The binder, an antibody Fv, covers a patch of strands and adjoining loops on small ribosomal subunit protein bS16 from Spirochaetales. The patch includes exposed backbone, a loop rich in basic residues, and a second loop bearing histidine, isoleucine and alanines.

Target sequence: MSARIRLKKFGTKKRPYYRIVIMDSRAPRDGKTIDEVGIYHPIAAEGSQVSFDAEKVKSWLSKGAQPTDTVRKILNNSNFTF

Starting binder: VH: QVQLQQSGPRLVRPSQTLSLTCAISGDSITRKFVWWSWIRQSPSRGLEWLGRTMVSFNILNYYAVSVKSRITVNPDTSRNQFTLQLNSVTPEDTALYYCARLDLNLGDYGAFDYWGQGTLVTVSS VL: QSALTQPASVSGSPGQSITISCTGTSSDDVNLDTVSWYQQHPDKAPKVLLYDVSKRASGVSSRFSGSKSGNTASLTISGLQAEDQADYHCSSITIFQRFVFGGGTKLTVL

Predicted starting complex, target first:
């Protein structure tokens, strides 16, 4: 019911990437994800790159999922309409 | 069993577009966090990664610097396949072309764990 | 010149151990923590042996092992066998989400 949309770190220390995930807001940081809705590369060939399922993100937002500040910035920079 | 089956013409004239297809069986092109790649091999340059596409979400592509201005990798989710298009080819593009799967669920940045059979493409008049 | 440098050839006798190196040329281009190794027999597609430096792919013999020190990753083949005669390639991610292969190493089993 209370869910967050957050980044989960992957890759290596020097070259991390992130998955955009849905998690229970009370789950620990390394806890089970409810869904995986995107990928984020902070450094790529033409700056940061992101790919996400906009329909799933909209669906989770409509159910009350709360994006972290970082995810909110990523979505805003991708011209996503909340 | 995952198999990557390549098809396409083996002779292309200079300045034309090289076009190859890789059909996927035993896996789905839309499977989350899997990249689908093109790699070529020649005696002078060895193995050379050309580009990759991920279609789990919105399409995301990365291309090698050497071909970035001429390459397109196109997924076709309805046919479970992806294509390579390389424009304005020259004899230097003569190579053995492979498609390969790069699965991010294998290793931190994946590894090319399944390869197509290879297609030798000759660029000459 | 590839951003990953391998020796052009190495040789060994059956039963010996050999090591193939893969060195970053200016370590700012290549992430050696994600090196993978491929075996390629004549007229065949490459086959993955190792990923993430030292992890063996499914079905790969424990005779194949990998390590990294400084700016060099290494593939070691112990108990060398005739069927190990092949080309060996290293690969890793570079900056900006791109990949590179080393120039390849031809292993001859004497």
């Amino acid at each position: 019911m209370s869910a967050r949309i957050r980044l989960k770190k992957f890759g290596t220390k020097k070259r991390p990437y992130y998955r955009i995930v849905i998690m229970d807001s009370r789950a620990p940081r390394d806890g089970k994800t409810i869904d995986e809705v995107g990928i984020y590369h902070p450094i790529a060939a033409e700056g940061s790159q992101v790919s996400f399922d906009a329909e799933k993100v909209k669906s989770w937002l409509s159910k009350g999922a709360q994006p972290t500040d970082t995810v909110r910035k990523i979505l805003n920079n991708s011209n996503f309409t909340f | 069993q995952v198999q990557l089956q390549q098809s396409g013409p083996r002779l292309v004239r200079p300045s034309q577009t090289l076009s190859l297809t890789c059909a996927i069986s035993g896996d789905s092109i839309t499977r989350k966090f899997v990249w689908w790649s093109w790699i070529r091999q020649s005696p002078s340059r060895g193995l050379e990664w050309l580009g990759r596409t991920m279609v789990s979400f919105n399409i995301l592509n990365y291309y090698a610097v050497s071909v970035k201005s001429r390459i397109t990798v196109n997924p076709d989710t309805s046919r479970n396949q992806f294509t390579l298009q390389l424009n304005s080819v020259t004899p230097e593009d003569t190579a053995l072309y492979y498609c390969a799967r790069l699965d991010l669920n294998l290793g931190d940045y994946g590894a090319f764990d399944y390869w197509g059979q290879g297609t030798l493409v000759t660029v000459s008049s | 010149q590839s951003a990953l440098t391998q020796p052009a050839s190495v040789s060994g006798s059956p039963g010996q151990s050999i090591t193939i190196s893969c060195t970053g040329t200016s370590s700012d281009d290549v992430n050696l923590d994600t090196v993978s190794w491929y075996q390629q027999h004549p007229d065949k597609a490459p086959k993955v042996l190792l990923y993430d430096v030292s992890k063996r792919a499914s079905g790969v013999s424990s005779r194949f092992s990998g390590s990294k020190s400084g700016n060099t990753a290494s593939l070691t083949i112990s108990g060398l066998q005739a069927e190990d005669q092949a080309d060996y390639h290293c690969s890793s991610i570079t900056i900006f989400q791109r990949f590179v292969f080393g120039g390849g190493t031809k292993l001859t089993v004497l």

All structures and outcomes here are computed predictions, and none has been tested by experiment. Residues are numbered sequentially along each chain, not by an antibody scheme. Each trial is compared with the parent sequence, meaning the best design so far.

## Trial 1: F33S/F57I

Is heavy-chain F33S/F57I a gain or a loss for binding?

A large predicted loss, so the parent sequence stays. Heavy-chain F33, in CDR-H1, rests against target R19, E36 and I39, while F57, in CDR-H2, covers target V37, G38, S51 and F52. The variant has no reliable bound position. Removing both rings probably strips packing from the strands, though the two effects cannot be separated.

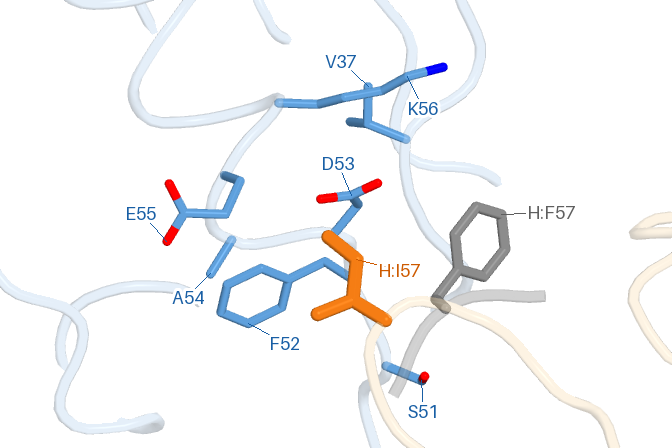
Heavy-chain F57I is overlaid on the parent pose near target V37, S51 and F52, with the old side chain gray, the new one orange and target residues blue. Each close-up shows one of several predicted models, with close polar atoms joined by dashes; the text follows the consensus of the predictions, so the two can differ.

## Trial 2: L60K

What does heavy-chain L60K do to affinity?

It sharply lowers predicted affinity and is dropped. This CDR-H2 leucine lies against target S51, and with lysine the complex becomes uncertain. A charged side chain may be costly where a nonpolar one fits against the strand.

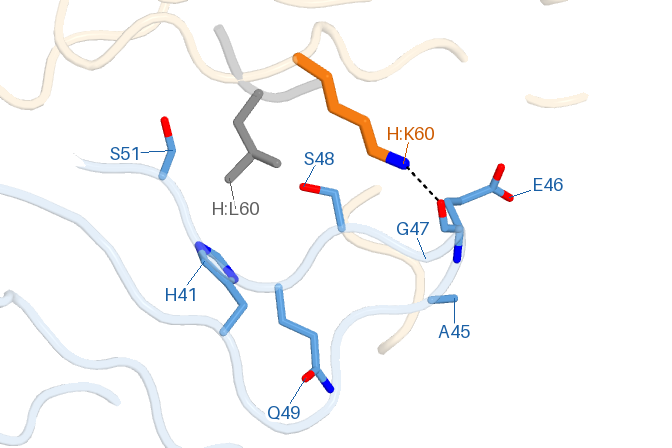
Heavy-chain L60K is shown near target H41, E46, S48 and S51.

## Trial 3: F57I/Y109E

Is it true that heavy-chain F57I/Y109E binds more poorly than the parent sequence?

Yes, far more poorly in the prediction, and neither swap is kept. Heavy-chain Y109, in CDR-H3, contacts target G11, R15 and Y17 and hydrogen-bonds to the R15 backbone. With this ring and heavy-chain F57 replaced, no dependable pose emerges, plausibly because two separate patches lose aromatic packing.

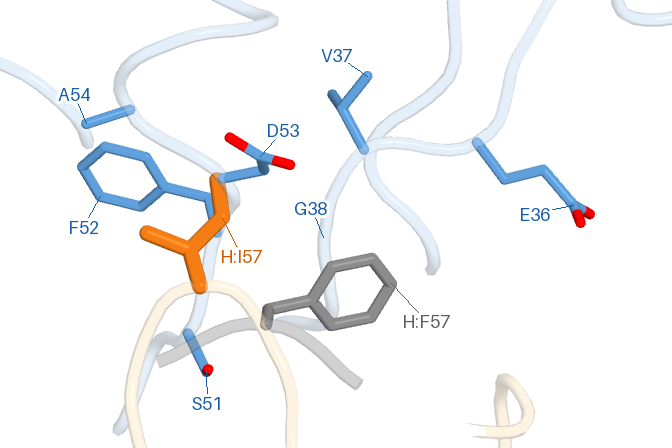
Heavy-chain F57I is overlaid on the parent pose beside target V37, G38, S51 and F52.

## Trial 4: F33Q

Does heavy-chain F33Q damage the interface?

Yes, binding is expected to suffer badly, so phenylalanine stays. Its ring spans target R19, E36 and I39, whereas the glutamine variant cannot be placed with confidence. A flexible polar side chain is probably a poor cover for isoleucine and the hydrocarbon stems of charged residues.

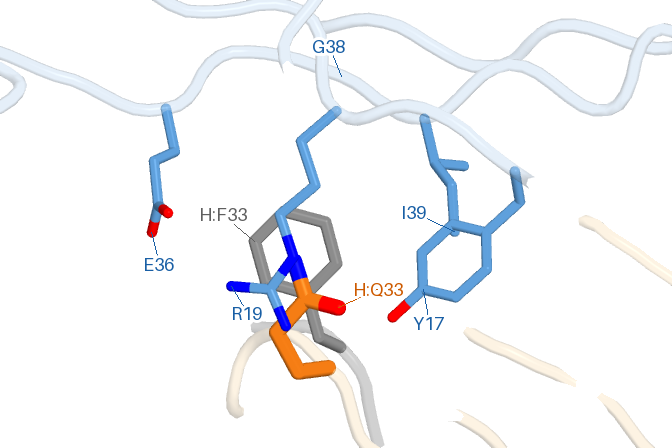
Heavy-chain F33Q is overlaid on the parent pose near target R19, E36 and I39.

## Trial 5: N58S

Does heavy-chain N58S count as a gain or a loss?

A predicted gain, and it enters the parent sequence. In CDR-H2, serine keeps asparagine's backbone hydrogen bond to target S51 and trades a bond to the target F52 backbone for another to S51. The shorter side chain may fit the strand more comfortably. Elsewhere, light-chain Q97 gains a hydrogen bond to the target I43 backbone, and heavy-chain F57 loses touch with target S51.

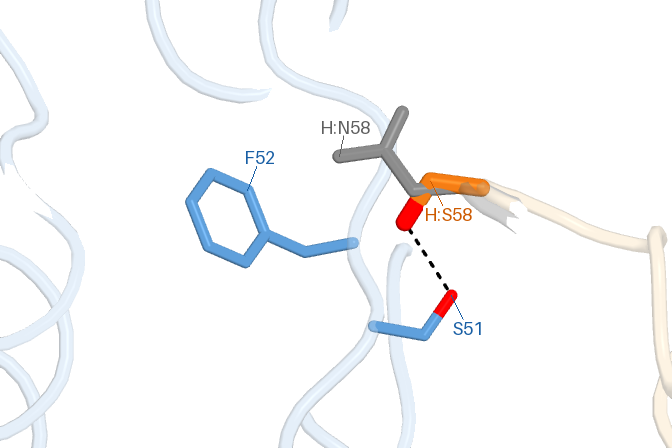
Heavy-chain N58S is shown with target S51 and F52.

## Trial 6: W35L

How does heavy-chain W35L affect affinity?

Computed affinity falls steeply, and the swap is discarded. This CDR-H1 tryptophan only grazes target H41, yet leucine leaves the binding mode unresolved. So slight a contact does not explain the loss; the large ring may support the antibody's own loops.

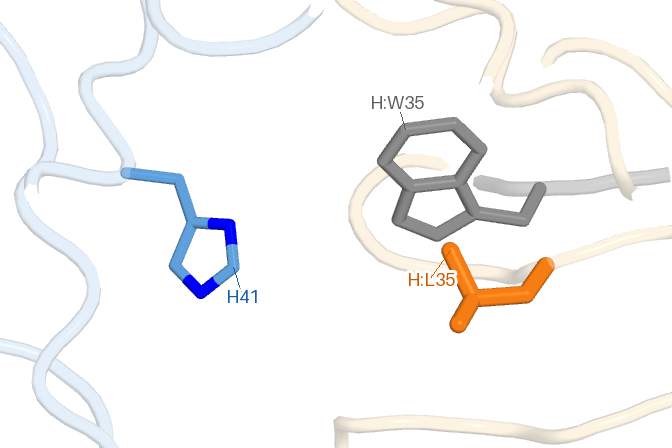
Heavy-chain W35L is shown with target H41.

## Trial 7: F33T/N61T

Does heavy-chain F33T/N61T bind less well than the parent sequence?

Yes, it is predicted to bind much less well and is set aside. Heavy-chain F33 covers target R19, E36 and I39, while N61, in CDR-H2, makes no lasting target contact. The variant finds no convincing pose. Threonine may be too small to replace the ring, but either swap could contribute.

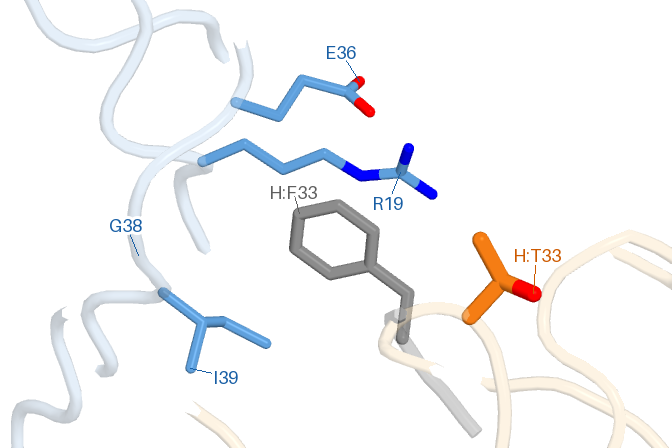
Heavy-chain F33T is overlaid on the parent pose near target R19, E36, G38 and I39.

## Trial 8: N61H

Does heavy-chain N61H harm the interface?

Yes, modelled binding suffers greatly, so asparagine remains. It has no consistent contact with the target, and the histidine variant has no trustworthy placement, so contacts offer no explanation. The bulkier ring might disturb the shape of CDR-H2.

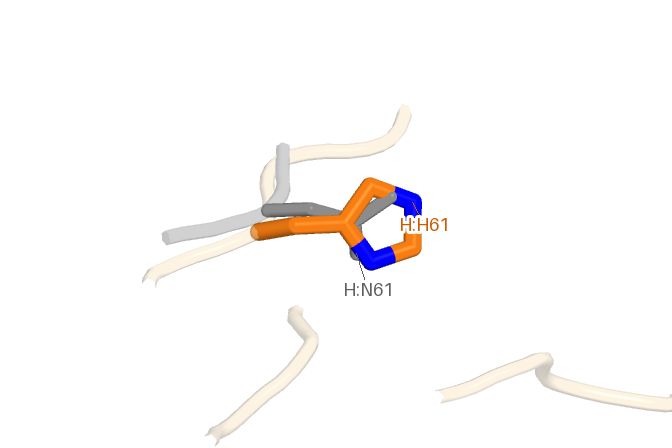
Heavy-chain N61H is shown with no target residue close enough to draw.

## Trial 9: F57Q/Q97Y

Is heavy-chain F57Q with light-chain Q97Y a gain or a loss?

A large computed loss, and neither is carried forward. In the parent sequence, heavy-chain F57 lies over target V37, G38, F52 and D53. Light-chain Q97, in CDR-L3, touches target H41 and A44 and hydrogen-bonds to H41 and the I43 backbone. The variant's pose is uncertain. Lost ring packing, crowding by tyrosine, or both could be responsible.

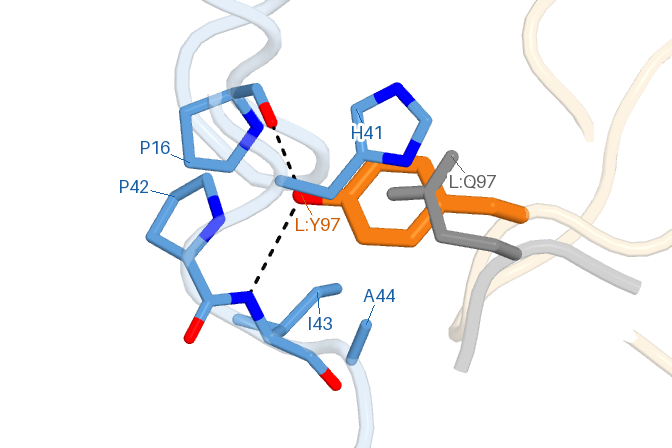
Light-chain Q97Y is shown near target H41, I43 and A44.

## Trial 10: Y109H

What happens to affinity with heavy-chain Y109H?

It drops markedly in the prediction, so tyrosine is retained. Tyrosine fits against target G11, R15 and Y17 and bonds to the R15 backbone, while histidine yields no reliable complex. Although aromatic, histidine may be too short to supply both the packing and the bond.

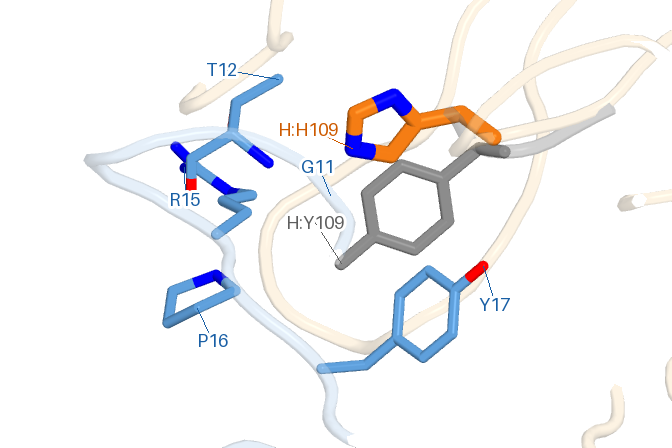
Heavy-chain Y109H is overlaid on the parent pose near target G11, R15 and Y17.

## Trial 11: D108L/F96N

Is binding poorer with heavy-chain D108L and light-chain F96N?

No, it is predicted to be stronger, and both swaps join the parent sequence. Heavy-chain L108, in CDR-H3, touches target G11 as aspartate does. Light-chain F96, in CDR-L3, contacts target I43, A44 and A45, whereas asparagine reaches only A45. Meanwhile, heavy-chain F57 regains target S51, and heavy-chain S58 adds a hydrogen bond to the target F52 backbone. The binder may settle better against the strand, but neither swap can be credited alone.

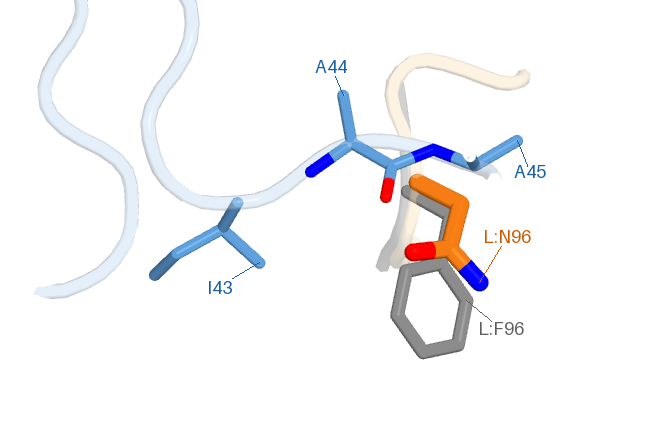
Light-chain F96N is shown with target I43, A44 and A45.

## Trial 12: F33Y

Does heavy-chain F33Y damage the interface?

No, predicted binding holds about level, and the parent sequence keeps phenylalanine. Tyrosine preserves the contacts with target R19, E36 and I39, and also touches G38 and hydrogen-bonds to its backbone. The ring appears to be what matters, and the added bond may only repay the cost of taking the hydroxyl out of water.

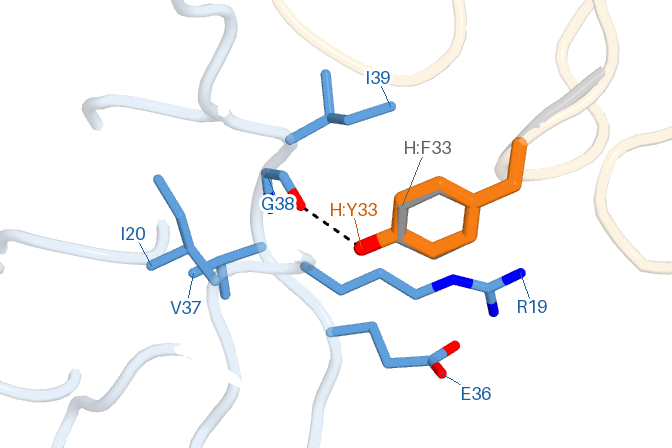
Heavy-chain F33Y is shown with target R19, E36, G38 and I39.

## Trial 13: Y109L

Does binding gain or lose with heavy-chain Y109L?

It loses heavily in the prediction, and the swap is dropped. Tyrosine meets target G11 and Y17 and bonds to the R15 backbone, while the leucine variant lacks a well-defined pose. Leucine has neither ring nor hydroxyl, which suggests that hydrophobic bulk alone is insufficient here.

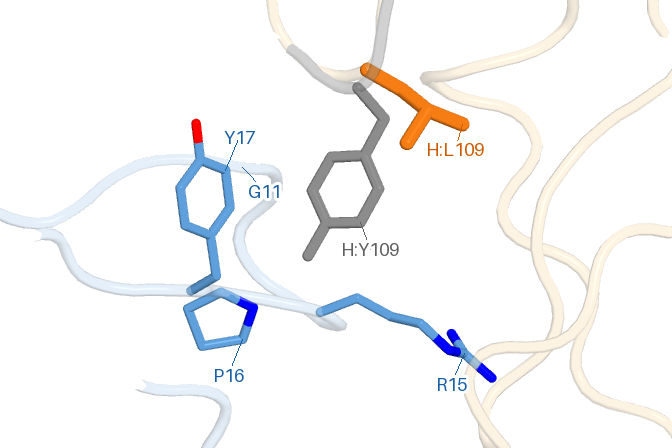
Heavy-chain Y109L is overlaid on the parent pose near target G11, R15, P16 and Y17.

## Trial 14: N31D

What does light-chain N31D do to affinity?

It raises predicted affinity greatly and becomes part of the parent sequence. This CDR-L1 asparagine hydrogen-bonds to target T12 and leans on R15. Aspartate keeps the bond and lies against target T12 and K14, while the backbones of light-chain S27 and V30 gain hydrogen bonds to target K14. A negative charge probably suits this basic loop, though no salt bridge is modelled for it.

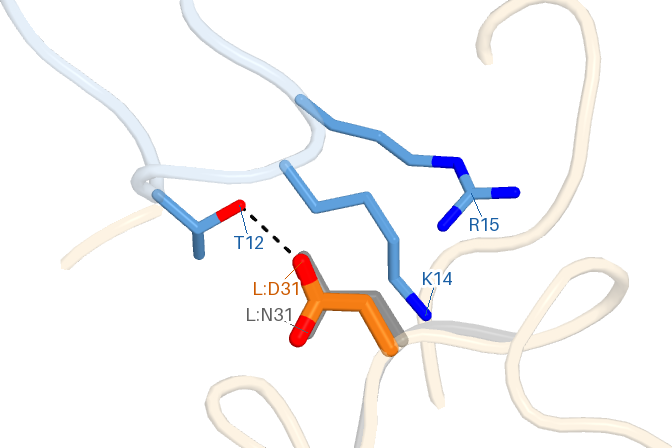
Light-chain N31D is shown with target T12, K14 and R15.

## Trial 15: F57H/L104E

Is heavy-chain F57H/L104E a weaker binder than the parent sequence?

Yes, far weaker as modelled, so it is not kept. Heavy-chain F57 covers target E36, V37, G38, S51 and F52, and heavy-chain L104, in CDR-H3, rests on target Y17. The variant cannot be positioned reliably. Both swaps put polar groups at packing sites, a plausible cause, but their shares are unknown.

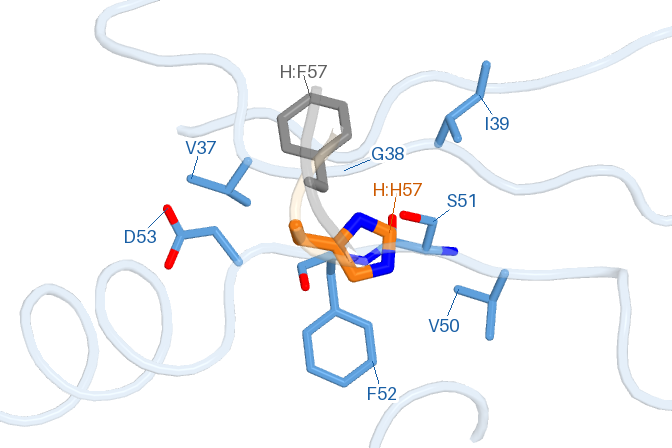
Heavy-chain F57H is overlaid on the parent pose near target V37, G38, S51 and F52.

## Trial 16: F33V/L60K

Does heavy-chain F33V/L60K hurt the interface?

Yes, predicted binding suffers severely, and the parent sequence stands. Heavy-chain F33 contacts target R19, E36 and I39, and heavy-chain L60 contacts target S48 and S51. The variant gives no credible pose, in keeping with the separate losses from heavy-chain F33Q and L60K, although valine's own effect is not isolated.

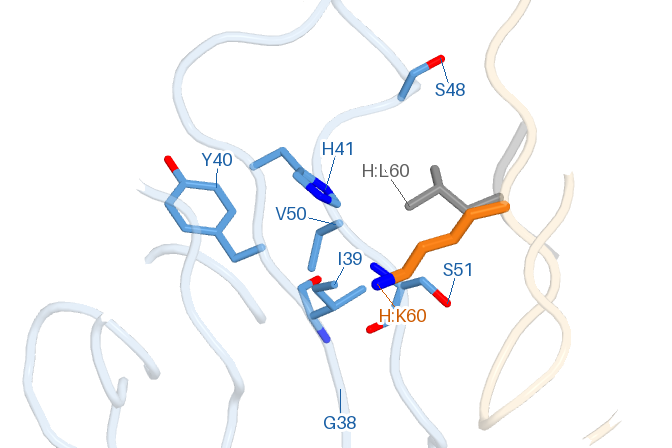
Heavy-chain L60K is overlaid on the parent pose near target H41, S48 and S51.

## What this target wants

The best design is that of trial 14, carrying heavy-chain N58S/D108L and light-chain N31D/F96N. It is predicted to bind far better than the start, with a confidently modelled interface.

Final binder: VH: QVQLQQSGPRLVRPSQTLSLTCAISGDSITRKFVWWSWIRQSPSRGLEWLGRTMVSFSILNYYAVSVKSRITVNPDTSRNQFTLQLNSVTPEDTALYYCARLDLNLGLYGAFDYWGQGTLVTVSS VL: QSALTQPASVSGSPGQSITISCTGTSSDDVDLDTVSWYQQHPDKAPKVLLYDVSKRASGVSSRFSGSKSGNTASLTISGLQAEDQADYHCSSITINQRFVFGGGTKLTVL

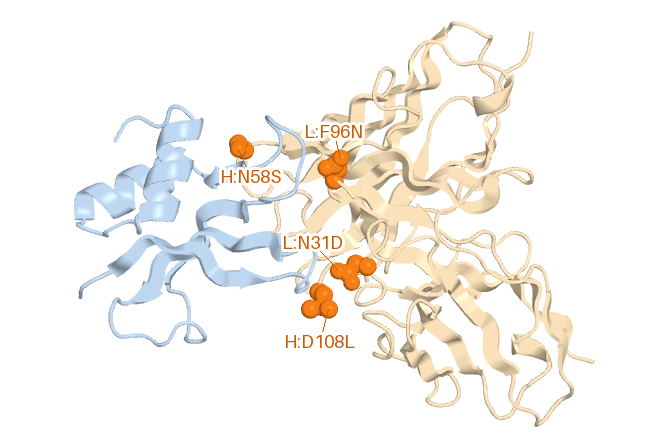
The whole final complex is shown with the target pale blue, the binder pale orange and the side chains that differ from the start as orange spheres.

The predictions favor large aromatic side chains at the main heavy-chain contacts: phenylalanine or tyrosine at 33, over target R19, E36 and I39, and tyrosine at 109, reaching the target R15 backbone. Heavy-chain F57 and L104 also appear worth keeping, although they are only swapped alongside other residues. Beside target S51, a small hydrogen-bonding serine is favored at heavy-chain 58, and leucine at 60. Facing the target's basic loop around K14, aspartate is favored at light-chain 31. Heavy-chain L108 and light-chain N96 are supported as a pair.

On the heavy chain, the predictions argue against removing the ring at 33, shortening 109 or placing lysine at 60. They also favor keeping heavy-chain W35 and N61, where the swaps tried are costly despite little or no contact with the target.